# Side-chain swaps in a minibinder against a Knr4/Smi1-like protein

The target was a Knr4/Smi1-like domain-containing protein from Hypericibacter, possibly a single domain of it, and the binder was a 92-residue minibinder.

Target sequence: MSLKDFETAMRLIEENEDQADFVGPRDAALVDKAEKALGIKFPPSYRQFLLRLGAGSFGALEIYGVIDDEWEGSSVPDAVWYTLSERDEYDLPKHLLVIAAAGDGPLYCLKLGQEKEPPVIFYSPGLEEEEQDSEIAAADFGAFLLEGVRDELDA

Starting binder: MPEYLEKLSEDRILIDREVLEFRDSDGDLVRLVVDLYNNGEALFEVTDPDGTYHVAWDGERFWSDKKPPPPYYRIFRLILRALRKLYGIRRV

A model of the two together, with the target as the first chain:
């Protein structure tokens, strides 16, 4: 499901290259380093995003990913730097991976767990756990990416 | 030398300067001066009611002396896309 949606999104991105601005494919070794730095396992669809696109934007949709291994002193759209910074500054739970920012302040996070393709949820930095929105933004990363790409194409 | 400027190529050449204004979700007027360079790098001068700060685009990342509100990155991306298309700048 997630990987199928990811491949559909990839075809749309490839068909609309004038809207694409990605850093490009990342080496598997670098992606493995990113997993170690975060202490997590990337879902397969997100890992494919990193291997094939890295990080960047389609239209106004910006997806955080992996750029290089200089995570101390990095910036947007570096997901590793962003996630580590949120853990340090706002006590972001270690099972959340920041992949994007919403237009009204919350973050989009993959909620890592036992599921092979976990959901994307909203997370508001600085709010207590009981104040967080319980809403799921997308069923998984592949759905998140495909919905985002389609929304940019309809704009 | 501000740290955000150190991220930009030393041999970059200014090819366009644009001045834009928008209102953010809080209703604040925000003024942007955008410098586009020949290599696709850019520098945004952001002025809001609290002051002026800078955001540098080095082709991969946004660097800044003050963290922009997250919704502003969407606007930066839209401007970069429009200017890249206008001047035929392509990522390799």
């Amino acid at each position: 499901m997630s990987l199928k949606d990811f491949e559909t999104a990839m075809r749309l991105i490839e068909e609309n290259e004038d809207q694409a601005d990605f850093v490009g494919p990342r080496d598997a070794a670098l992606v493995d380093k990113a997993e170690k730095a975060l202490g997590i396992k990337f879902p397969p669809s997100y890992r494919q995003f990193l291997l094939r696109l890295g990080a960047g934007s389609f239209g106004a949709l910006e997806i955080y990913g992996v750029i290089d291994d200089e995570w101390e002193g990095s910036s947007v759209p570096d997901a590793v730097w962003y996630t580590l910074s949120e853990r340090d500054e706002y006590d972001l739970p270690k099972h959340l991976l920041v992949i994007a920012a919403a237009g009204d302040g919350p973050l989009y996070c993959l909620k890592l767990g036992q599921e092979k393709e976990p959901p994307v949820i909203f997370y508001s930095p600085g709010l207590e756990e009981e104040e967080q929105d319980s809403e799921i933004a997308a069923a998984d990363f592949g759905a998140f990416l495909l919905e985002g790409v389609r929304d940019e194409l309809d704009a | 030398m501000p740290e955000y400027l150190e991220k930009l190529s030393e041999d970059r050449i200014l090819i366009d300067r644009e001045v834009l204004e928008f209102r953010d979700s809080d209703g604040d007027l925000v003024r942007l001066v955008v410098d586009l360079y020949n290599n696709g790098e850019a520098l945004f001068e952001v002025t809001d009611p609290d002051g002026t700060y800078h955001v540098a685009w080095d082709g991969e990342r946004f660097w800044s002396d003050k963290k922009p509100p997250p919704p502003y990155y969407r606007i930066f991306r839209l401007i970069l896309r429009a200017l890249r298309k206008l001047y035929g700048i392509r990522r390799v």

The site combined acidic target residues (D21, E62, D68) with small or nonpolar ones (A60, I67, V76, A101 to G103) and a loop running from G73 to P77. The binder met it mainly through its fifth strand and second helix. All structures and binding effects described here were computed, and none was tested experimentally. Each variant was compared with the parent sequence, the best design up to that point.

## R77->L/R81->E

In the binder's second helix, R77 formed salt bridges with target D21 and E62 and a hydrogen bond with S57, while R81 lay against target Q19. The variant was predicted to bind far worse. It could not be placed reliably on the target. Trading positive charges for a neutral and a negative side chain probably suited this acidic patch poorly.

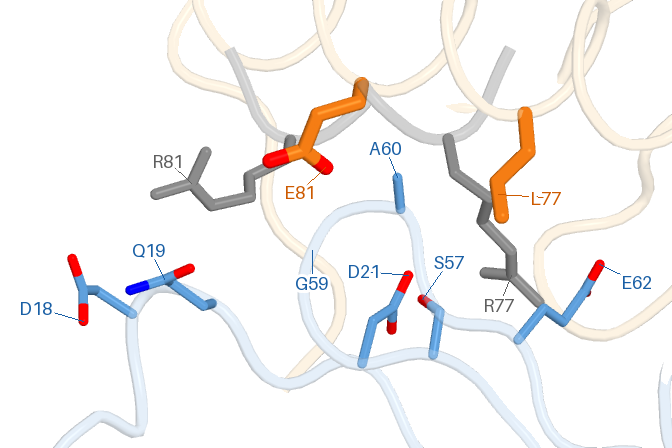
R77->L/R81->E near target Q19, D21, S57 and E62, with old side chains gray, new ones orange and target residues blue. Here and below, any dashes link polar atoms that lie close in one sampled model; only those that persist from model to model count as bonds in the text.

## F62->V

Binder F62, in the fifth strand, hydrogen-bonded through its backbone to target S75 and V76. With valine there, predicted binding was far worse. The backbone bonds survived, so the contacts did not explain the loss; the ring may have helped to support the strand.

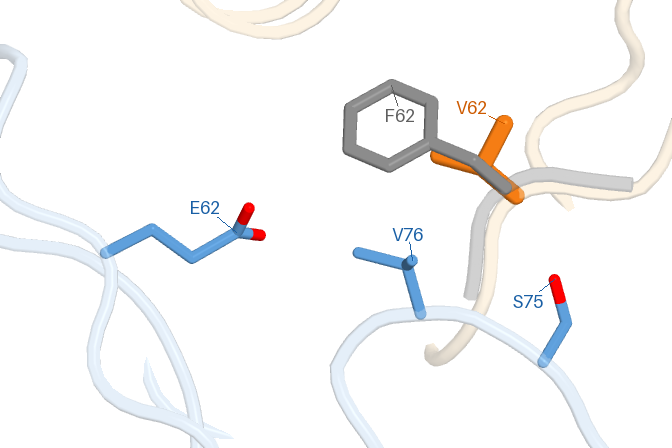
F62->V beside target E62, S75 and V76.

## F62->L/R91->K

Here the swap at binder F62, the backbone partner of target S75 and V76, came with one at R91, which grazed target D21 to V23 from the binder's tail. This pair was also predicted to bind far worse. L62 kept the backbone bonds, K91 found no lasting partner, and the helix contacts shifted a little. As with valine, an aliphatic side chain may have been a poor substitute for the ring.

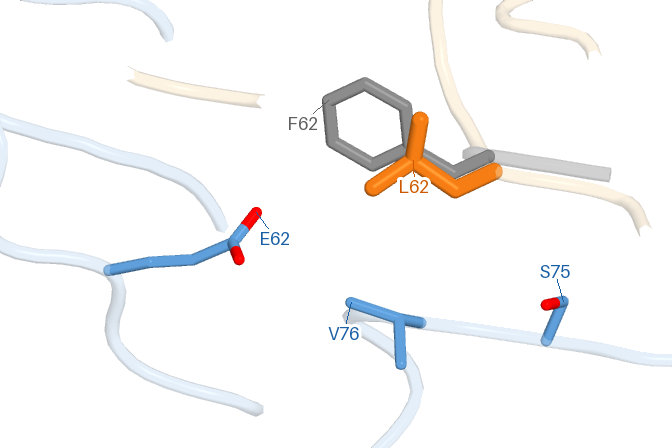
F62->L with target E62, S75 and V76.

## R91->S

Binder R91, only loosely in touch with target D21 to V23, was next swapped alone. Predicted binding was essentially unchanged. Serine sat against target D21 and hydrogen-bonded to it, suggesting that this position did not need a positive charge. The parent sequence was retained.

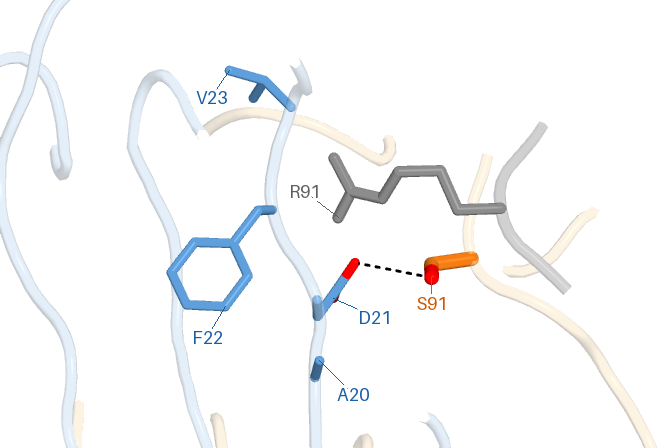
R91->S alongside target A20 to V23.

## E60->K/F62->W

Binder E60 rested on target V23 from the loop just before the strand carrying F62 and its backbone bonds. The variant was predicted to bind much worse. K60 reached target I67 as well, and W62 added packing on V76, but binder R61 lost its packing on target S75 and V76, and W63 lost S75. The larger ring may have displaced its neighbors, although the lysine could also have contributed.

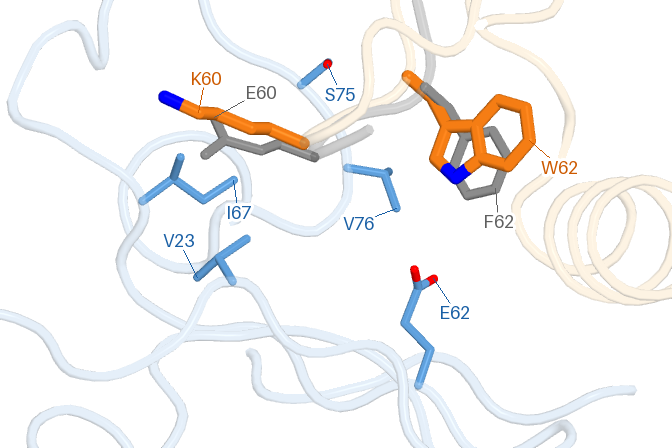
E60->K/F62->W among target V23, E62, I67, S75 and V76.

## W57->N/W63->S

Binder W57, in the fourth strand, only brushed target D21, whereas W63 covered target G73 to S75. Replacing both gave far worse predicted binding. No dependable bound arrangement emerged. Small polar side chains may have removed the cover for the target loop, weakened the binder's own sheet, or both.

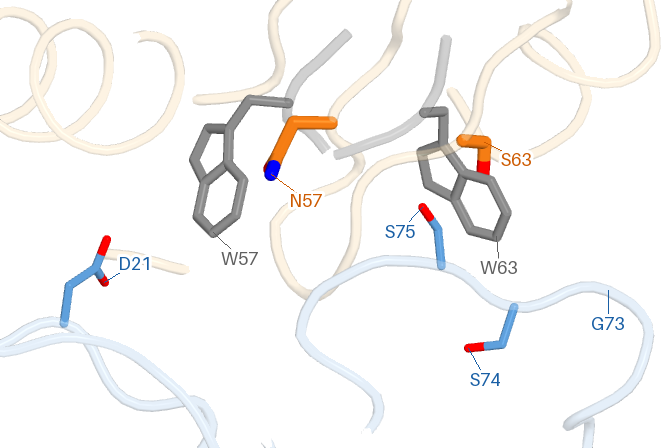
W57->N/W63->S with target D21 and G73 to S75.

## R61->V/Y73->H

Binder R61 packed on target I67, S75 and V76, formed salt bridges with D68 and D78, and hydrogen-bonded to S74. Binder Y73 touched target V76 from the helix. The model predicted far worse binding for this variant. H73 still met V76, and V61 still met I67 and S75, but the arginine's polar bonds were gone. Their loss was a plausible cause, though not separable from the histidine's effect.

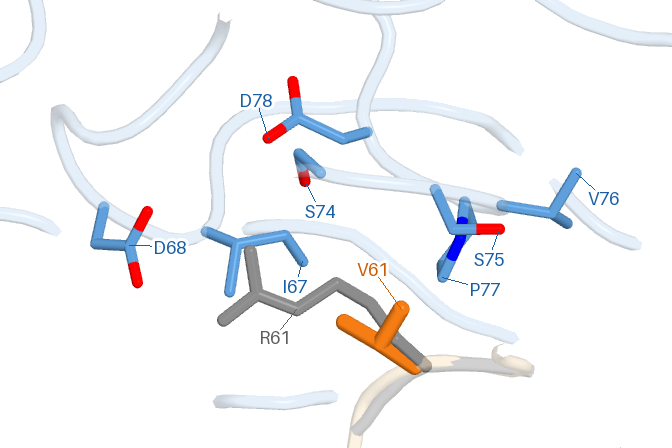
R61->V near target I67, D68 and S74 to D78.

## E60->I/R81->N

These swaps replaced binder E60, which lay on target V23, and R81, which lay on target Q19. The variant was predicted to bind better and became the parent sequence. I60 packed on target I67, and N81 hydrogen-bonded to the backbone of G59, although binder R61 let go of target V76 and D78. Either the hydrophobic pairing or the short amide's fit could have supplied the gain.

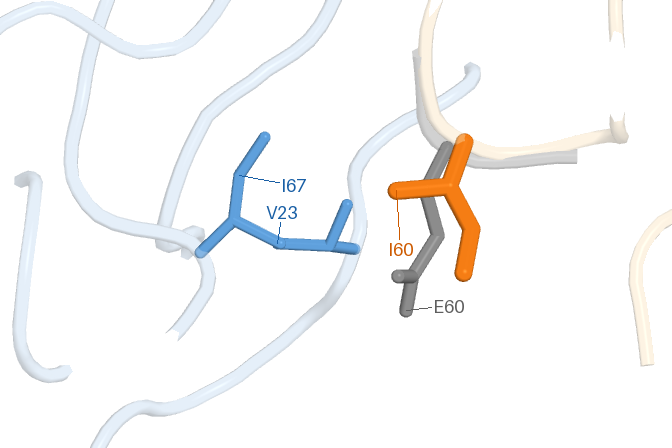
E60->I with target V23 and I67.

## P70->E/R77->L

Binder P70, early in the helix, barely reached target Y82 and A101, while R77 still bonded to target D21, E62 and S57. Predicted binding became worse. E70 hydrogen-bonded to Y82 and packed on A101, and L77 rested on S57, A60 and E62. Binder K67 also lost its salt bridge with target E86. The new contacts probably could not repay the lost charge pairing, though removing proline may have mattered too.

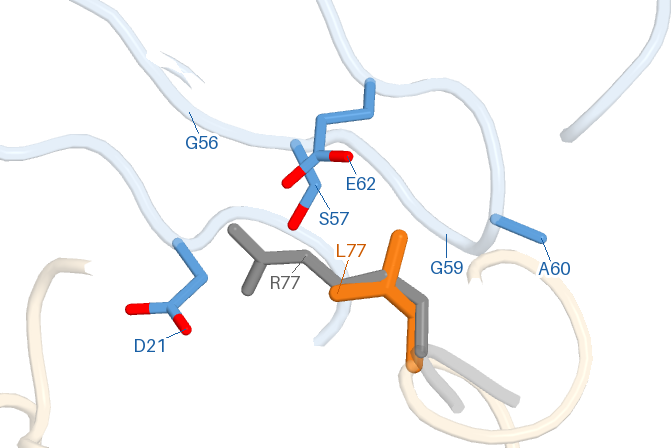
R77->L near target D21, S57, A60 and E62.

## R74->F

In the parent sequence, helical binder residue R74 touched target A60 and formed a salt bridge with E152. Phenylalanine was predicted to bind better, and the swap was carried forward. The ring settled on target A102 and G103, whose small size probably left a surface suited to a flat, nonpolar group. Binder K67 gained contacts with target Y82 and S85. The improvement came despite the loss of the E152 bridge, the bridge from binder R77 to target D21, and the hydrogen bond from binder N81 to target G59.

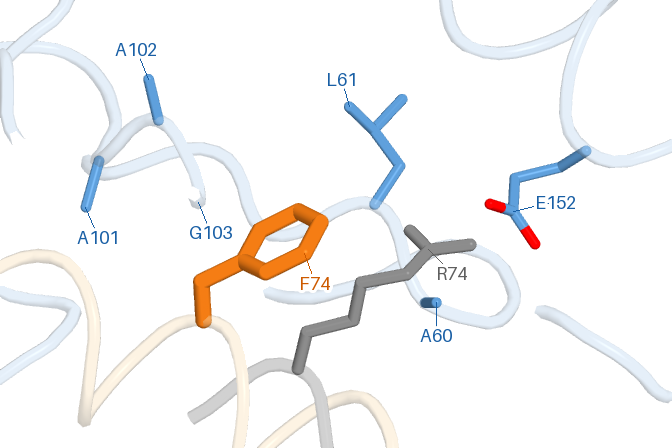
R74->F with target A60, A101 to G103 and E152.

## R77->I

Binder R77 now packed on target S57, A60 and E62 and retained its salt bridge with E62. Isoleucine at this position was predicted to bind far worse. It touched A60 and E62 but could not pair with the acid, and new hydrogen bonds from binder N81, R90 and R91 to the target backbone did not compensate. This isolated swap, consistent with both leucine variants, suggested a need for arginine's charge and reach.

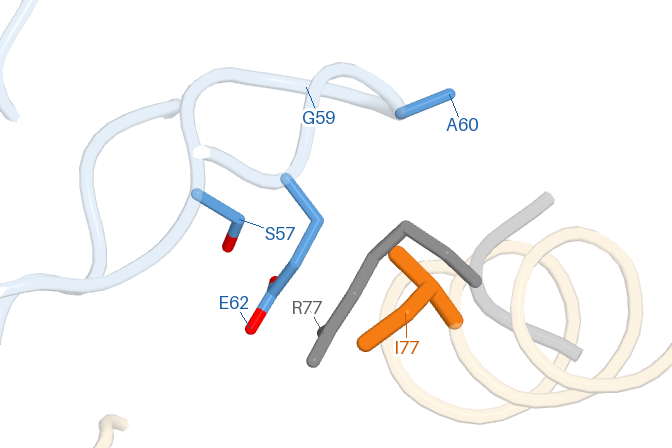
R77->I facing target S57, G59, A60 and E62.

## P71->E/F76->M

Within the helix, binder P71 touched target G105, while F76 had no persistent target contact. Together the swaps were predicted to bind better, and both entered the parent sequence. E71 lay along target G103 and G105, and binder F74 extended its packing to target A101. M76 still made no lasting contact. The helix may have seated more closely, but neither swap could be credited alone.

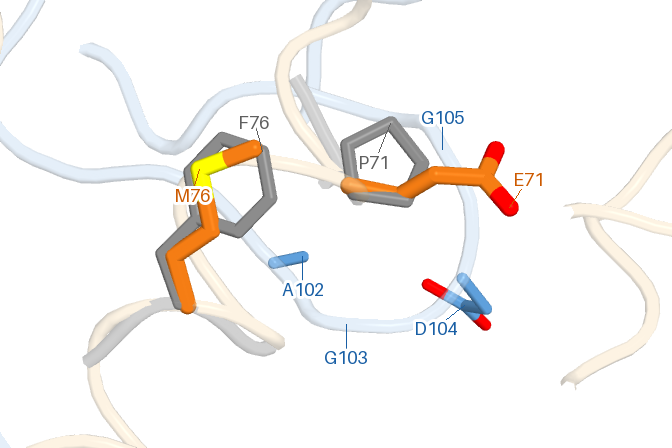
P71->E/F76->M with target A102 to G105.

## N81->M

Binder N81 sat against target G59 and A60. A methionine there gave much worse predicted binding. It kept those contacts, but farther along the helix binder F74 lost target A101 and A102, and binder Y73 lost target Y82. Asparagine's compact shape may have allowed a seating of the helix that the longer side chain disturbed.

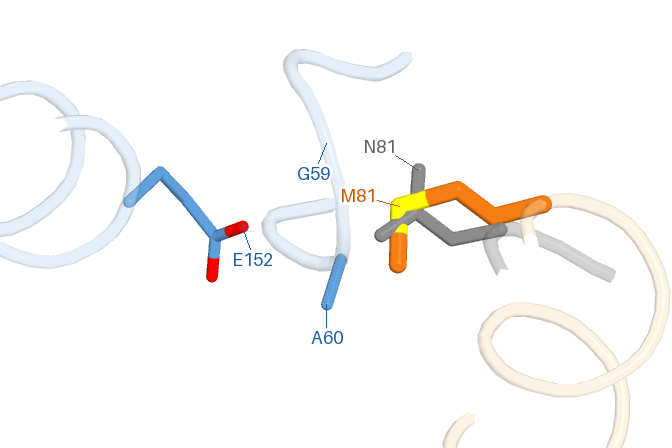
N81->M beside target G59, A60 and E152.

## Y73->F/K85->R

Binder Y73 packed on target V76 and Y82, and K85, later in the helix, only skimmed target Q19. The variant was predicted to bind about as well as the parent sequence, which was kept. F73 preserved the packing and R85 hydrogen-bonded to Q19. The tyrosine hydroxyl therefore seemed dispensable, at least in this pairing.

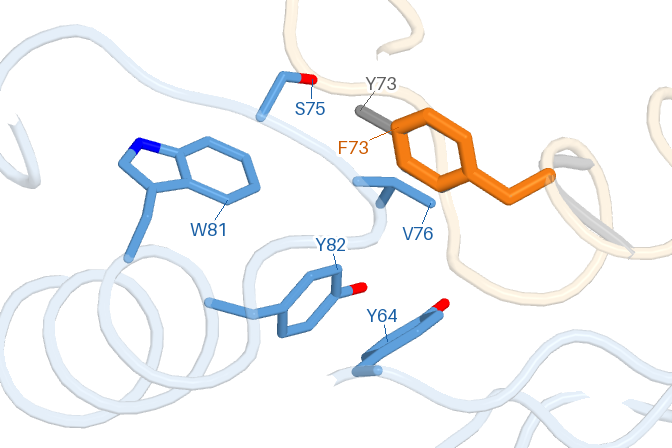
Y73->F among target Y64, S75, V76, W81 and Y82.

## P70->L/Y73->M

Binder P70 by now rested on target L107, and Y73 on target V76 and Y82. Binding was predicted to be far worse after these swaps. The variant's position on the target was too uncertain to assign contacts. Replacing rigid rings with flexible side chains may have loosened this end of the helix.

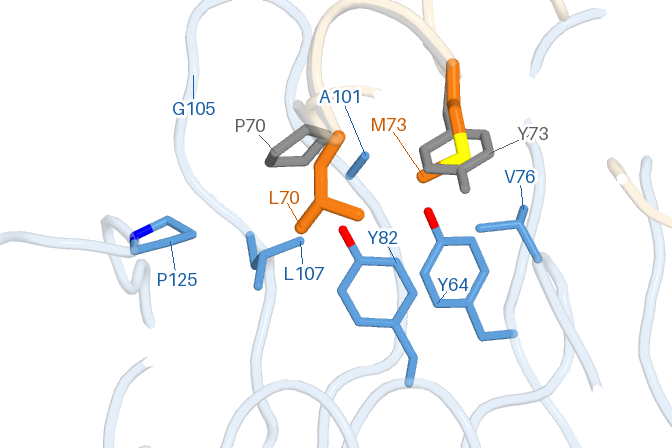
P70->L/Y73->M overlaid on the parent's pose, with target V76, Y82, A101 and L107.

## The resulting design

The best design carried E60->I/P71->E/R74->F/F76->M/R81->N. It was predicted to bind far better than the starting binder, with a confidently modeled interface.

Final binder: MPEYLEKLSEDRILIDREVLEFRDSDGDLVRLVVDLYNNGEALFEVTDPDGTYHVAWDGIRFWSDKKPPPEYYFIMRLILNALRKLYGIRRV

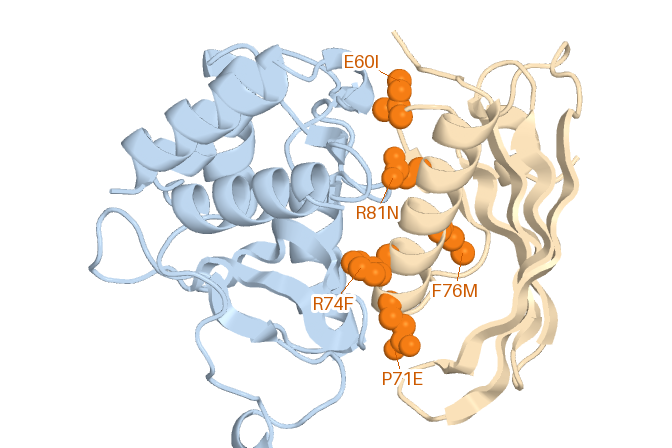
The final complex, with the target pale blue, the binder pale orange and side chains differing from the start as orange spheres.

## What the target wants from a binder

Along the binder's strand, the predictions favored phenylalanine at 62, whose backbone paired with target S75 and V76; every variant replacing it fared far worse. They also supported keeping binder R61 by target D68 and S74, and W63 over target G73 and S74, although these were changed only in pairs.

On the helix, the clearest preferences were arginine at binder 77 for target E62, phenylalanine at 74 over target A101 to G103, and asparagine rather than methionine at 81 against target G59 and A60. Paired swaps pointed less firmly to proline at 70, tyrosine or phenylalanine at 73, isoleucine at 60, and E71 together with M76. Binder K67 and R84 supplied further salt bridges, to target E86 and E89 and to D21 respectively, but were never varied, while positions 85 and 91 appeared tolerant.

The predictions argued against aliphatic residues at binder 77, against stripping the strand of its large side chains, and against counting on added contacts at the expense of established ones.